Interviewer: The target is the bacterial endoribonuclease YoeB: MNKLWSDRAWDDYLYWQLQDKKVVKKINELVKDIERNGLSNGIGHPEPLKYRKAWSRRIDHANRLVYNIDNGNLWIISCKGHYED

The starting minibinder is: SSEEFKGMSEEELREKDEELIREIARVAREIIRENAEYLPEAVEEVLEALKGFLEPAKKAKSVRERVFIARGQLIFLRYLKKKYRFRLEQLKAQ

A model of the two together, with the target as the first chain:
Amino acid sequence: MNKLWSDRAWDDYLYWQLQDKKVVKKINELVKDIERNGLSNGIGHPEPLKYRKAWSRRIDHANRLVYNIDNGNLWIISCKGHYED
Amino acid sequence: SSEEFKGMSEEELREKDEELIREIARVAREIIRENAEYLPEAVEEVLEALKGFLEPAKKAKSVRERVFIARGQLIFLRYLKKKYRFRLEQLKAQ
């Protein structure tokens, strides 16, 4: 499965590489789990977003991984903060 | 999240909100213009995303909350633009 990063998601990922390696490790773990278990099943409490065709998983109390699978490609939309409450 | 806009005055937040709204509109128009002929489902998805923005924006109780909502919408639209550009390139390669 190809992994495709939005510009925001890549900026978020680089931010975490400089600021907190534990967050990077969690993001990597979540991405691997999505590839193995798909969109809606797995670790990190996968939830669909209410108004957008995307899903979120929990990185930690303050941060979410927002993603979608489109035509068999995994899109990483963002991985810092959270946008849907 | 709240850290990104920390330290902004209410007037600075209003300016940021207006900037984000202009960018949301610009990116939405670009997606529609670029995809209407070959990937009309992109138009539908943009319109649904814009509807989803309006509902939470109406409920926002502060300018800070509106800026947070608008930022999230712009992030999603930029993802859509890149996603549909990728789909269009794959379509051309076939």

Designer: All structures and binding effects here are computed, not measured, and may be mistaken.

Interviewer: What happens when the binder's Lys82, in helix 3, changes to Glu?

Designer: The design scores above the start and becomes the best design so far. Lys formed a salt bridge with the target's Asp7 and a hydrogen bond to the Trp5 backbone. Glu keeps the contact with Trp75, adds Ser6 and bonds to the Asp7 backbone, which may outweigh the nearby like charge. Elsewhere, the binder's Ile69 gains a backbone hydrogen bond with the target's Arg52.

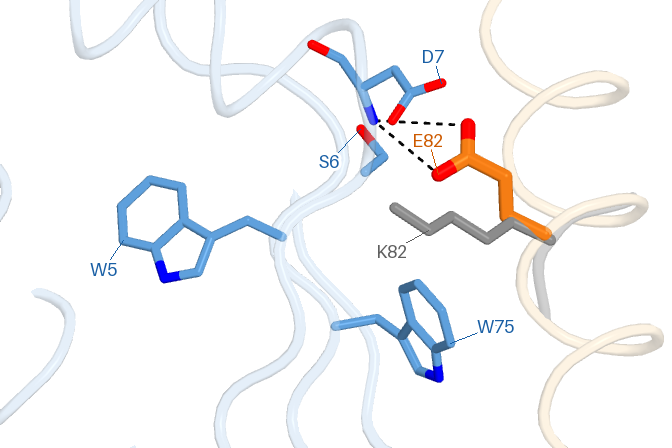
Lys82 to Glu near the target's Trp5, Ser6, Asp7 and Trp75, with the old side chain gray, the new one orange and target residues blue. Each close-up shows one of several predicted models, with close polar atoms joined by dashes; the discussion ignores those that don't recur across predictions.

Interviewer: And Glu82 to Leu?

Designer: That is expected to be a weaker binder, so Glu stays. Leu still touches the target's Ser6 and Trp75, but its hydrocarbon side chain cannot bond to the Asp7 backbone. The binder's Ile69 also loses its hydrogen bond. Either loss could contribute.

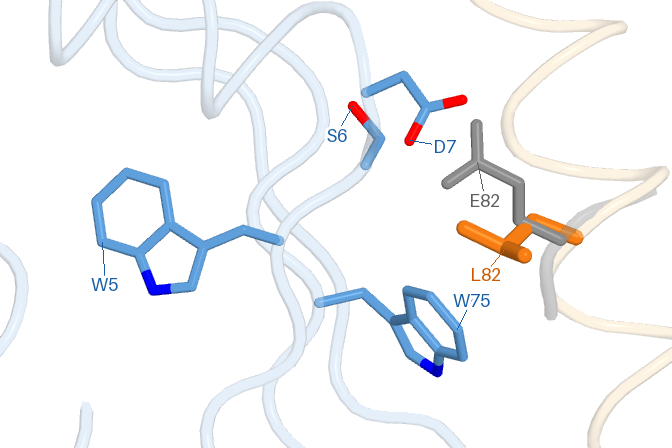
Glu82 to Leu, with the target's Ser6, Asp7 and Trp75.

Interviewer: Further along helix 3, what about Phe86 to Tyr?

Designer: It scores about the same, and Phe is retained. Either ring rests against the target's Leu4 and Trp75, so the added hydroxyl seems to offer little.

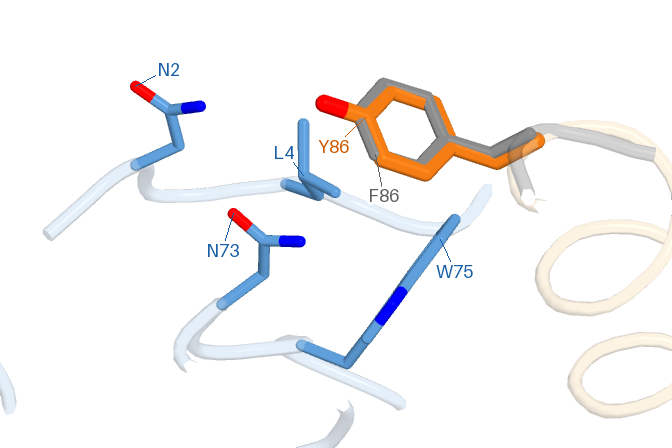
Phe86 to Tyr beside the target's Leu4 and Trp75.

Interviewer: How does Glu82 to Trp fare?

Designer: It scores below the best design so far and is dropped. The large ring spreads across the target's Leu4, Trp5, Ser6 and Trp75, but the bond to Asp7 goes. The binder's Ile69 loses its hydrogen bond and Phe86 leaves the target's Leu4, though binder Glu4 gains a salt bridge with target Arg8. Bulk apparently cannot replace the lost contacts.

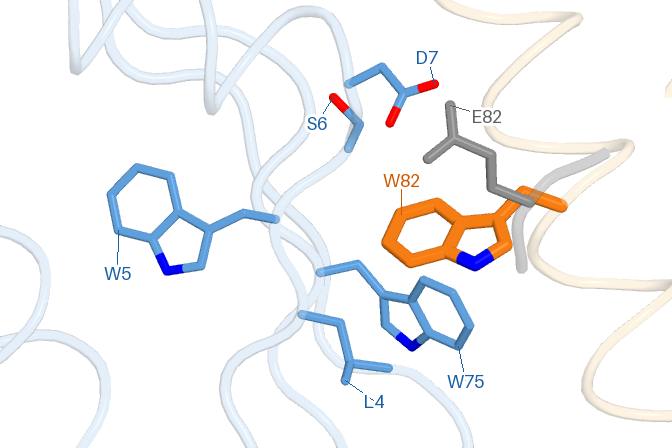
Glu82 to Trp, with the target's Leu4, Trp5, Ser6, Asp7 and Trp75.

Interviewer: In helix 2, what does Pro56 to Glu do?

Designer: This is expected to be a stronger binder, and it takes over as the best design so far. Pro only leaned against the target's Tyr51. Glu keeps that contact and adds a salt bridge with Arg52, despite lying near the target's Glu84. The binder's Glu55 also settles against Tyr51. A polar partner for Arg52 may help, as may removing a proline from a helix.

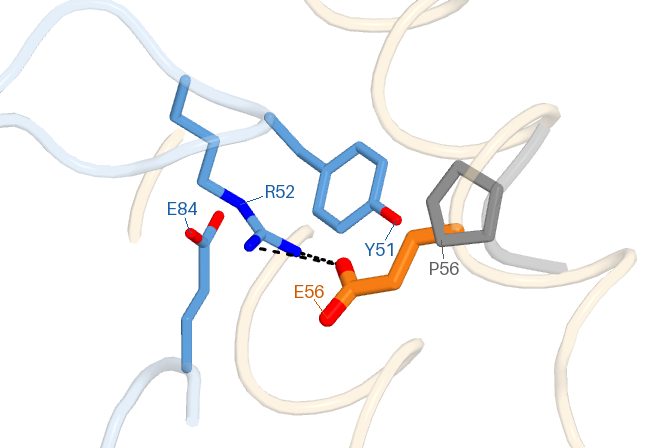
Pro56 to Glu among the target's Tyr51, Arg52 and Glu84.

Interviewer: What about Gly72 to Asn, in helix 3?

Designer: The score is essentially unchanged, so Gly remains. Its backbone hydrogen bond with the target's Tyr83 gives way to Asn lying against that residue. Meanwhile the binder's Phe68 loses contact with target His82, and Ile75 with Tyr83. The new side chain appears to trade one set of contacts for another.

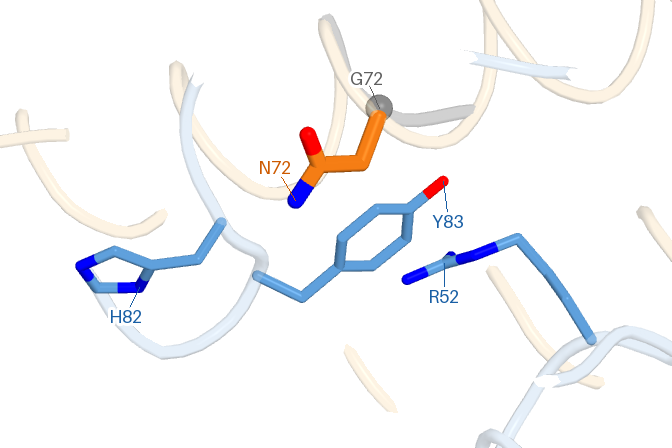
Gly72 to Asn near the target's His82 and Tyr83.

Interviewer: And Phe76 to His, one turn along?

Designer: It scores level with the best design so far and is not adopted. Phe lies against the target's Arg52 and Lys53, with a backbone hydrogen bond to Tyr83. His gives up Lys53, keeps the rest and adds a bond to Tyr83. That gain may be offset as the binder's Gly72 and Gln73 lose their bonds to Tyr83 and Arg52, respectively.

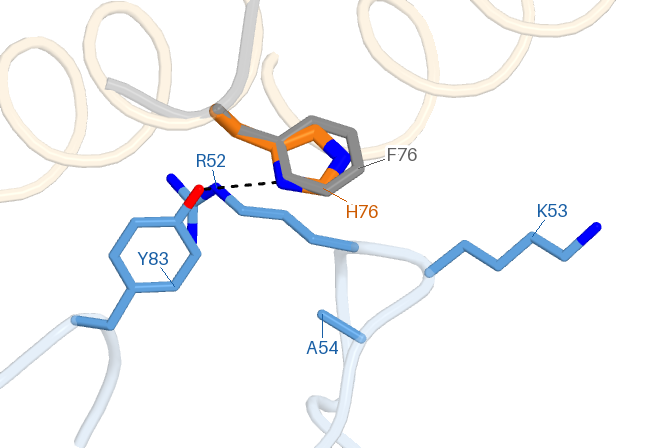
Phe76 to His, with the target's Arg52, Lys53 and Tyr83.

Interviewer: Back in helix 2, how does Lys59 to His do?

Designer: About the same, so Lys stays. Lys hydrogen-bonds to the target's Tyr51 but sits near the positive Lys50. His only grazes Tyr51, so losing the bond and relieving the repulsion may cancel out.

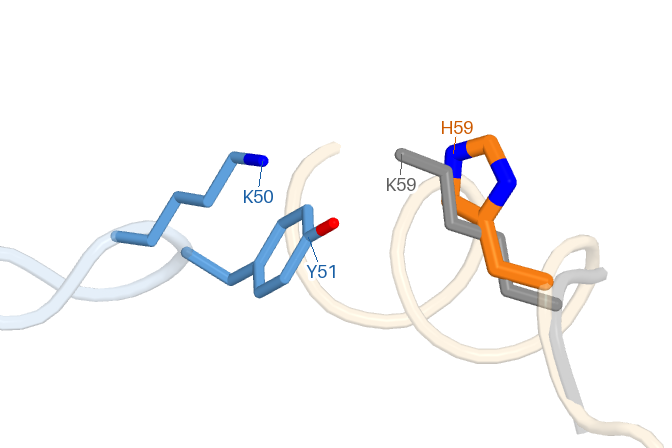
Lys59 to His beside the target's Lys50 and Tyr51.

Interviewer: What comes of Arg87 to Ser, in helix 3?

Designer: A much weaker binder is expected, and the change is discarded. Arg forms a salt bridge with the target's Asp70, whereas the short, neutral Ser hardly reaches it. That suggests the charge pair is an important anchor.

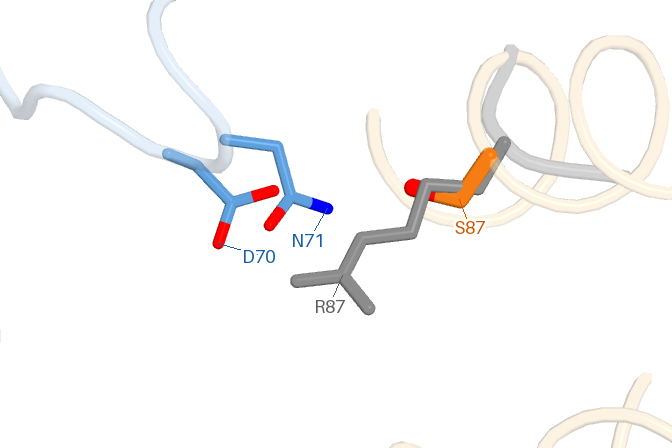
Arg87 to Ser near the target's Asp70 and Asn71.

Interviewer: What does Phe86 to Tyr do now that the binder carries Glu56?

Designer: Again it scores about the same, and Phe stays. This time Tyr adds a hydrogen bond to the target's Asn2 while keeping Leu4 and Trp75. The contact both rings share is probably what counts.

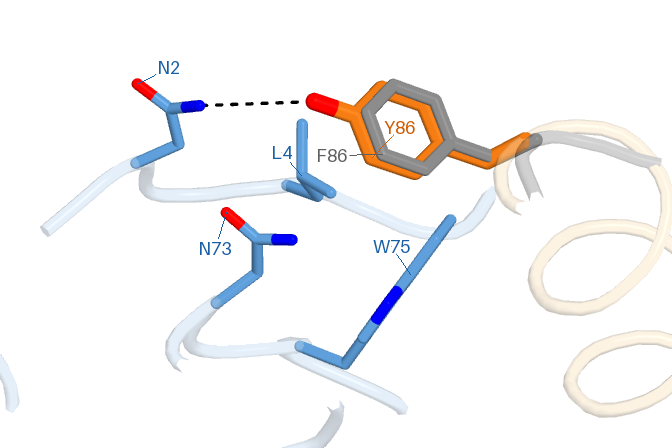
Phe86 to Tyr, with the target's Asn2, Leu4 and Trp75.

Interviewer: And Lys59 to Arg?

Designer: The score holds steady, and Lys is kept. Arg reproduces both the hydrogen bond to the target's Tyr51 and the like charge near Lys50, as one might expect of another long, positive side chain.

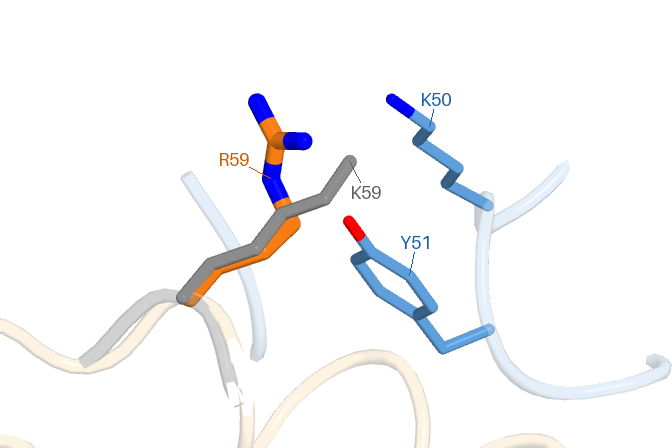
Lys59 to Arg near the target's Lys50 and Tyr51.

Interviewer: What about Lys83 to Glu, in helix 3?

Designer: It scores far below the best design so far and is rejected. Lys lies along the target's Trp75 and forms a salt bridge with Asp70. With Glu, the prediction finds no reliable placement for the binder, so its contacts are unknown. A likely cause is that attraction to Asp70 becomes repulsion.

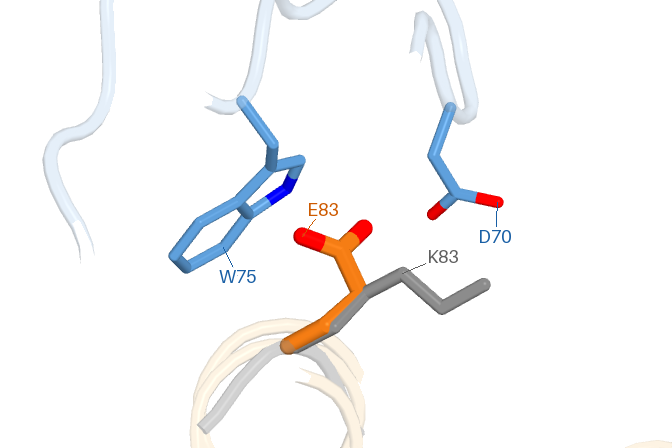
Lys83 to Glu, laid onto the earlier design's pose, with the target's Asp70 and Trp75.

Interviewer: How does Glu56 to Gln compare?

Designer: It scores on a par, so Glu remains. Gln still touches the target's Tyr51, replaces the salt bridge to Arg52 with a hydrogen bond and removes the like charge near Glu84. A negative charge therefore seems optional here.

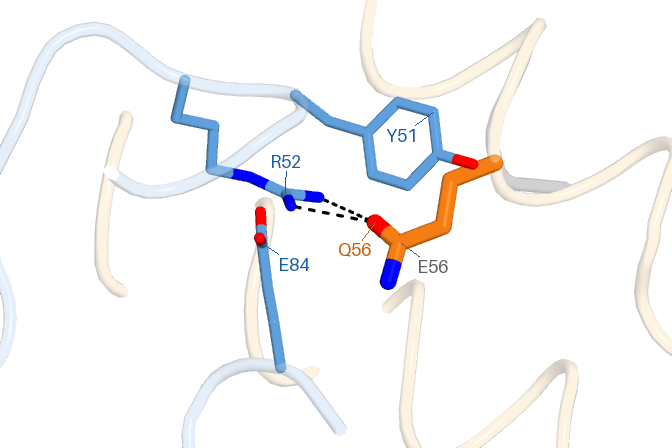
Glu56 to Gln among the target's Tyr51, Arg52 and Glu84.

Interviewer: And Phe76 to Asp?

Designer: That is expected to be a far weaker binder, so Phe stays. Asp makes a salt bridge with the target's Arg52, but loses Lys53 and the backbone bond with Tyr83. The binder's Glu56 loses its own bridge to Arg52, and Gly72 its bond with Tyr83. Since His is tolerated, this position probably needs a ring more than a charge partner.

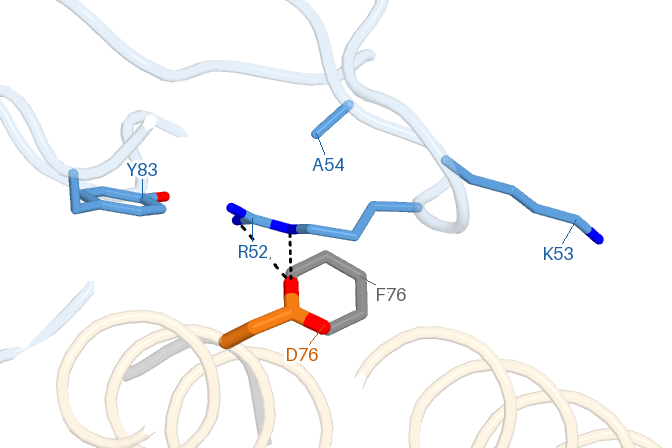
Phe76 to Asp, with the target's Arg52, Lys53 and Tyr83.

Interviewer: What does Lys83 to Arg do?

Designer: It scores much the same and is not carried forward. Arg preserves the salt bridge with the target's Asp70 and the contact with Trp75. Set beside the Glu result, this points to positive charge as the key property.

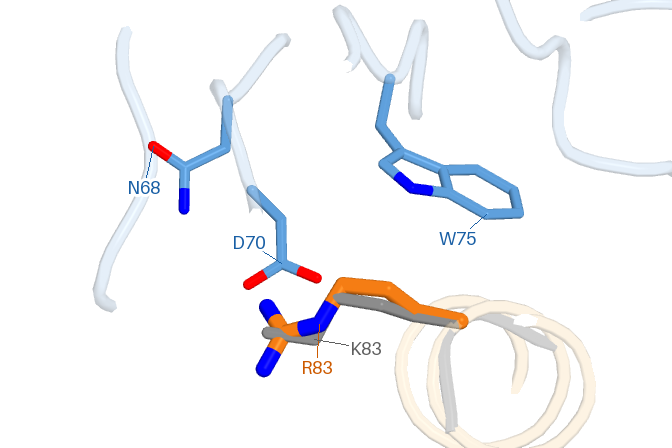
Lys83 to Arg beside the target's Asp70 and Trp75.

Interviewer: And Tyr79 to Trp, also in helix 3?

Designer: There is no real difference in score, so Tyr is retained. Both rings cover the target's Trp75 and Ile77, and Trp also reaches Asn68. This patch appears to have room for a larger aromatic without rewarding it.

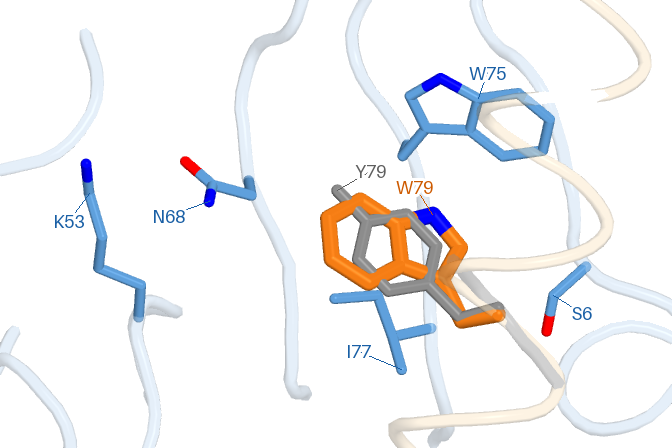
Tyr79 to Trp near the target's Asn68, Trp75 and Ile77.

Interviewer: How about Glu82 to Thr?

Designer: It scores below the best design so far, and Glu stays. Thr touches only the target's Trp75, losing Ser6 and Asp7, although the binder's Tyr79 gains a hydrogen bond to target Asn68. Thr is polar but probably too short. Like Lys, Leu and Trp, it lacks Glu's bond to the Asp7 backbone.

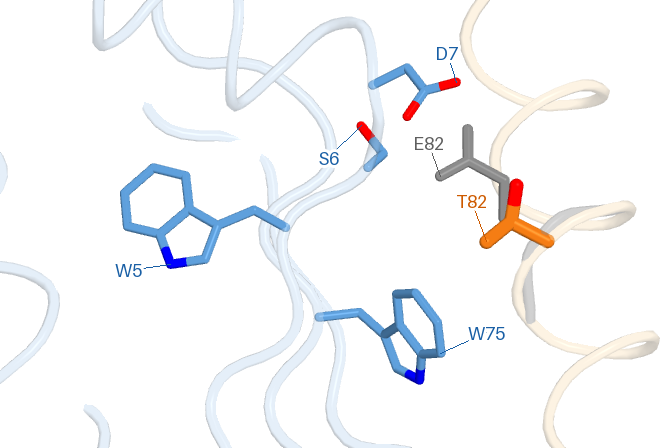
Glu82 to Thr, with the target's Ser6, Asp7 and Trp75.

Interviewer: And Lys59 to Val?

Designer: It scores about even and is left out. Val merely brushes the target's Tyr51, shedding both the hydrogen bond and the like charge near Lys50. With His and Arg also neutral in effect, this position seems to contribute little overall.

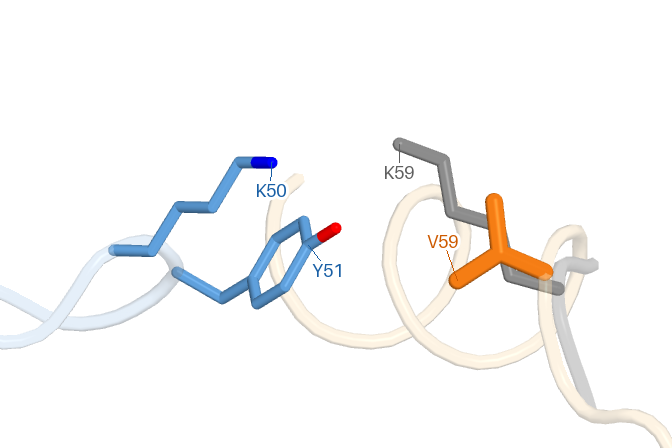
Lys59 to Val beside the target's Lys50 and Tyr51.

Interviewer: Which design is best overall?

Designer: The one carrying Lys82 to Glu and Pro56 to Glu. It scores far above the start, and its interface is predicted with confidence. Its sequence is: SSEEFKGMSEEELREKDEELIREIARVAREIIRENAEYLPEAVEEVLEALKGFLEEAKKAKSVRERVFIARGQLIFLRYLKEKYRFRLEQLKAQ

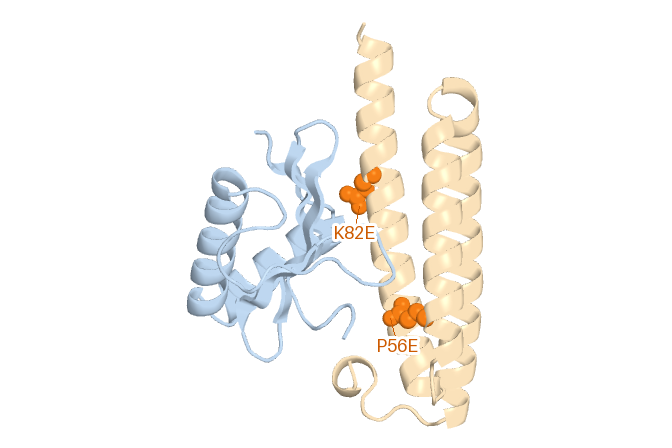
The final complex, with the target pale blue, the binder pale orange and the changed side chains, Glu56 and Glu82, as orange spheres.

Interviewer: What does this target want from a binder?

Designer: The predictions favor an interface carried mainly by helix 3, with long, positive side chains at binder positions 83 and 87 facing the target's Asp70. They favor rings at 76, against the target's Arg52, and accept either aromatic tried at 79 and 86, around Trp75. At 82 they prefer Glu, which reaches the target's Asp7 backbone. In helix 2, Glu or Gln at 56 suits the target's Tyr51 and Arg52, while 59 is permissive.

They argue most strongly against Glu at 83, Asp at 76 and shortening Arg87 to Ser, and also against Lys, Leu, Trp or Thr at 82. A new salt bridge is no assurance of better predicted binding when it comes at the expense of neighboring contacts.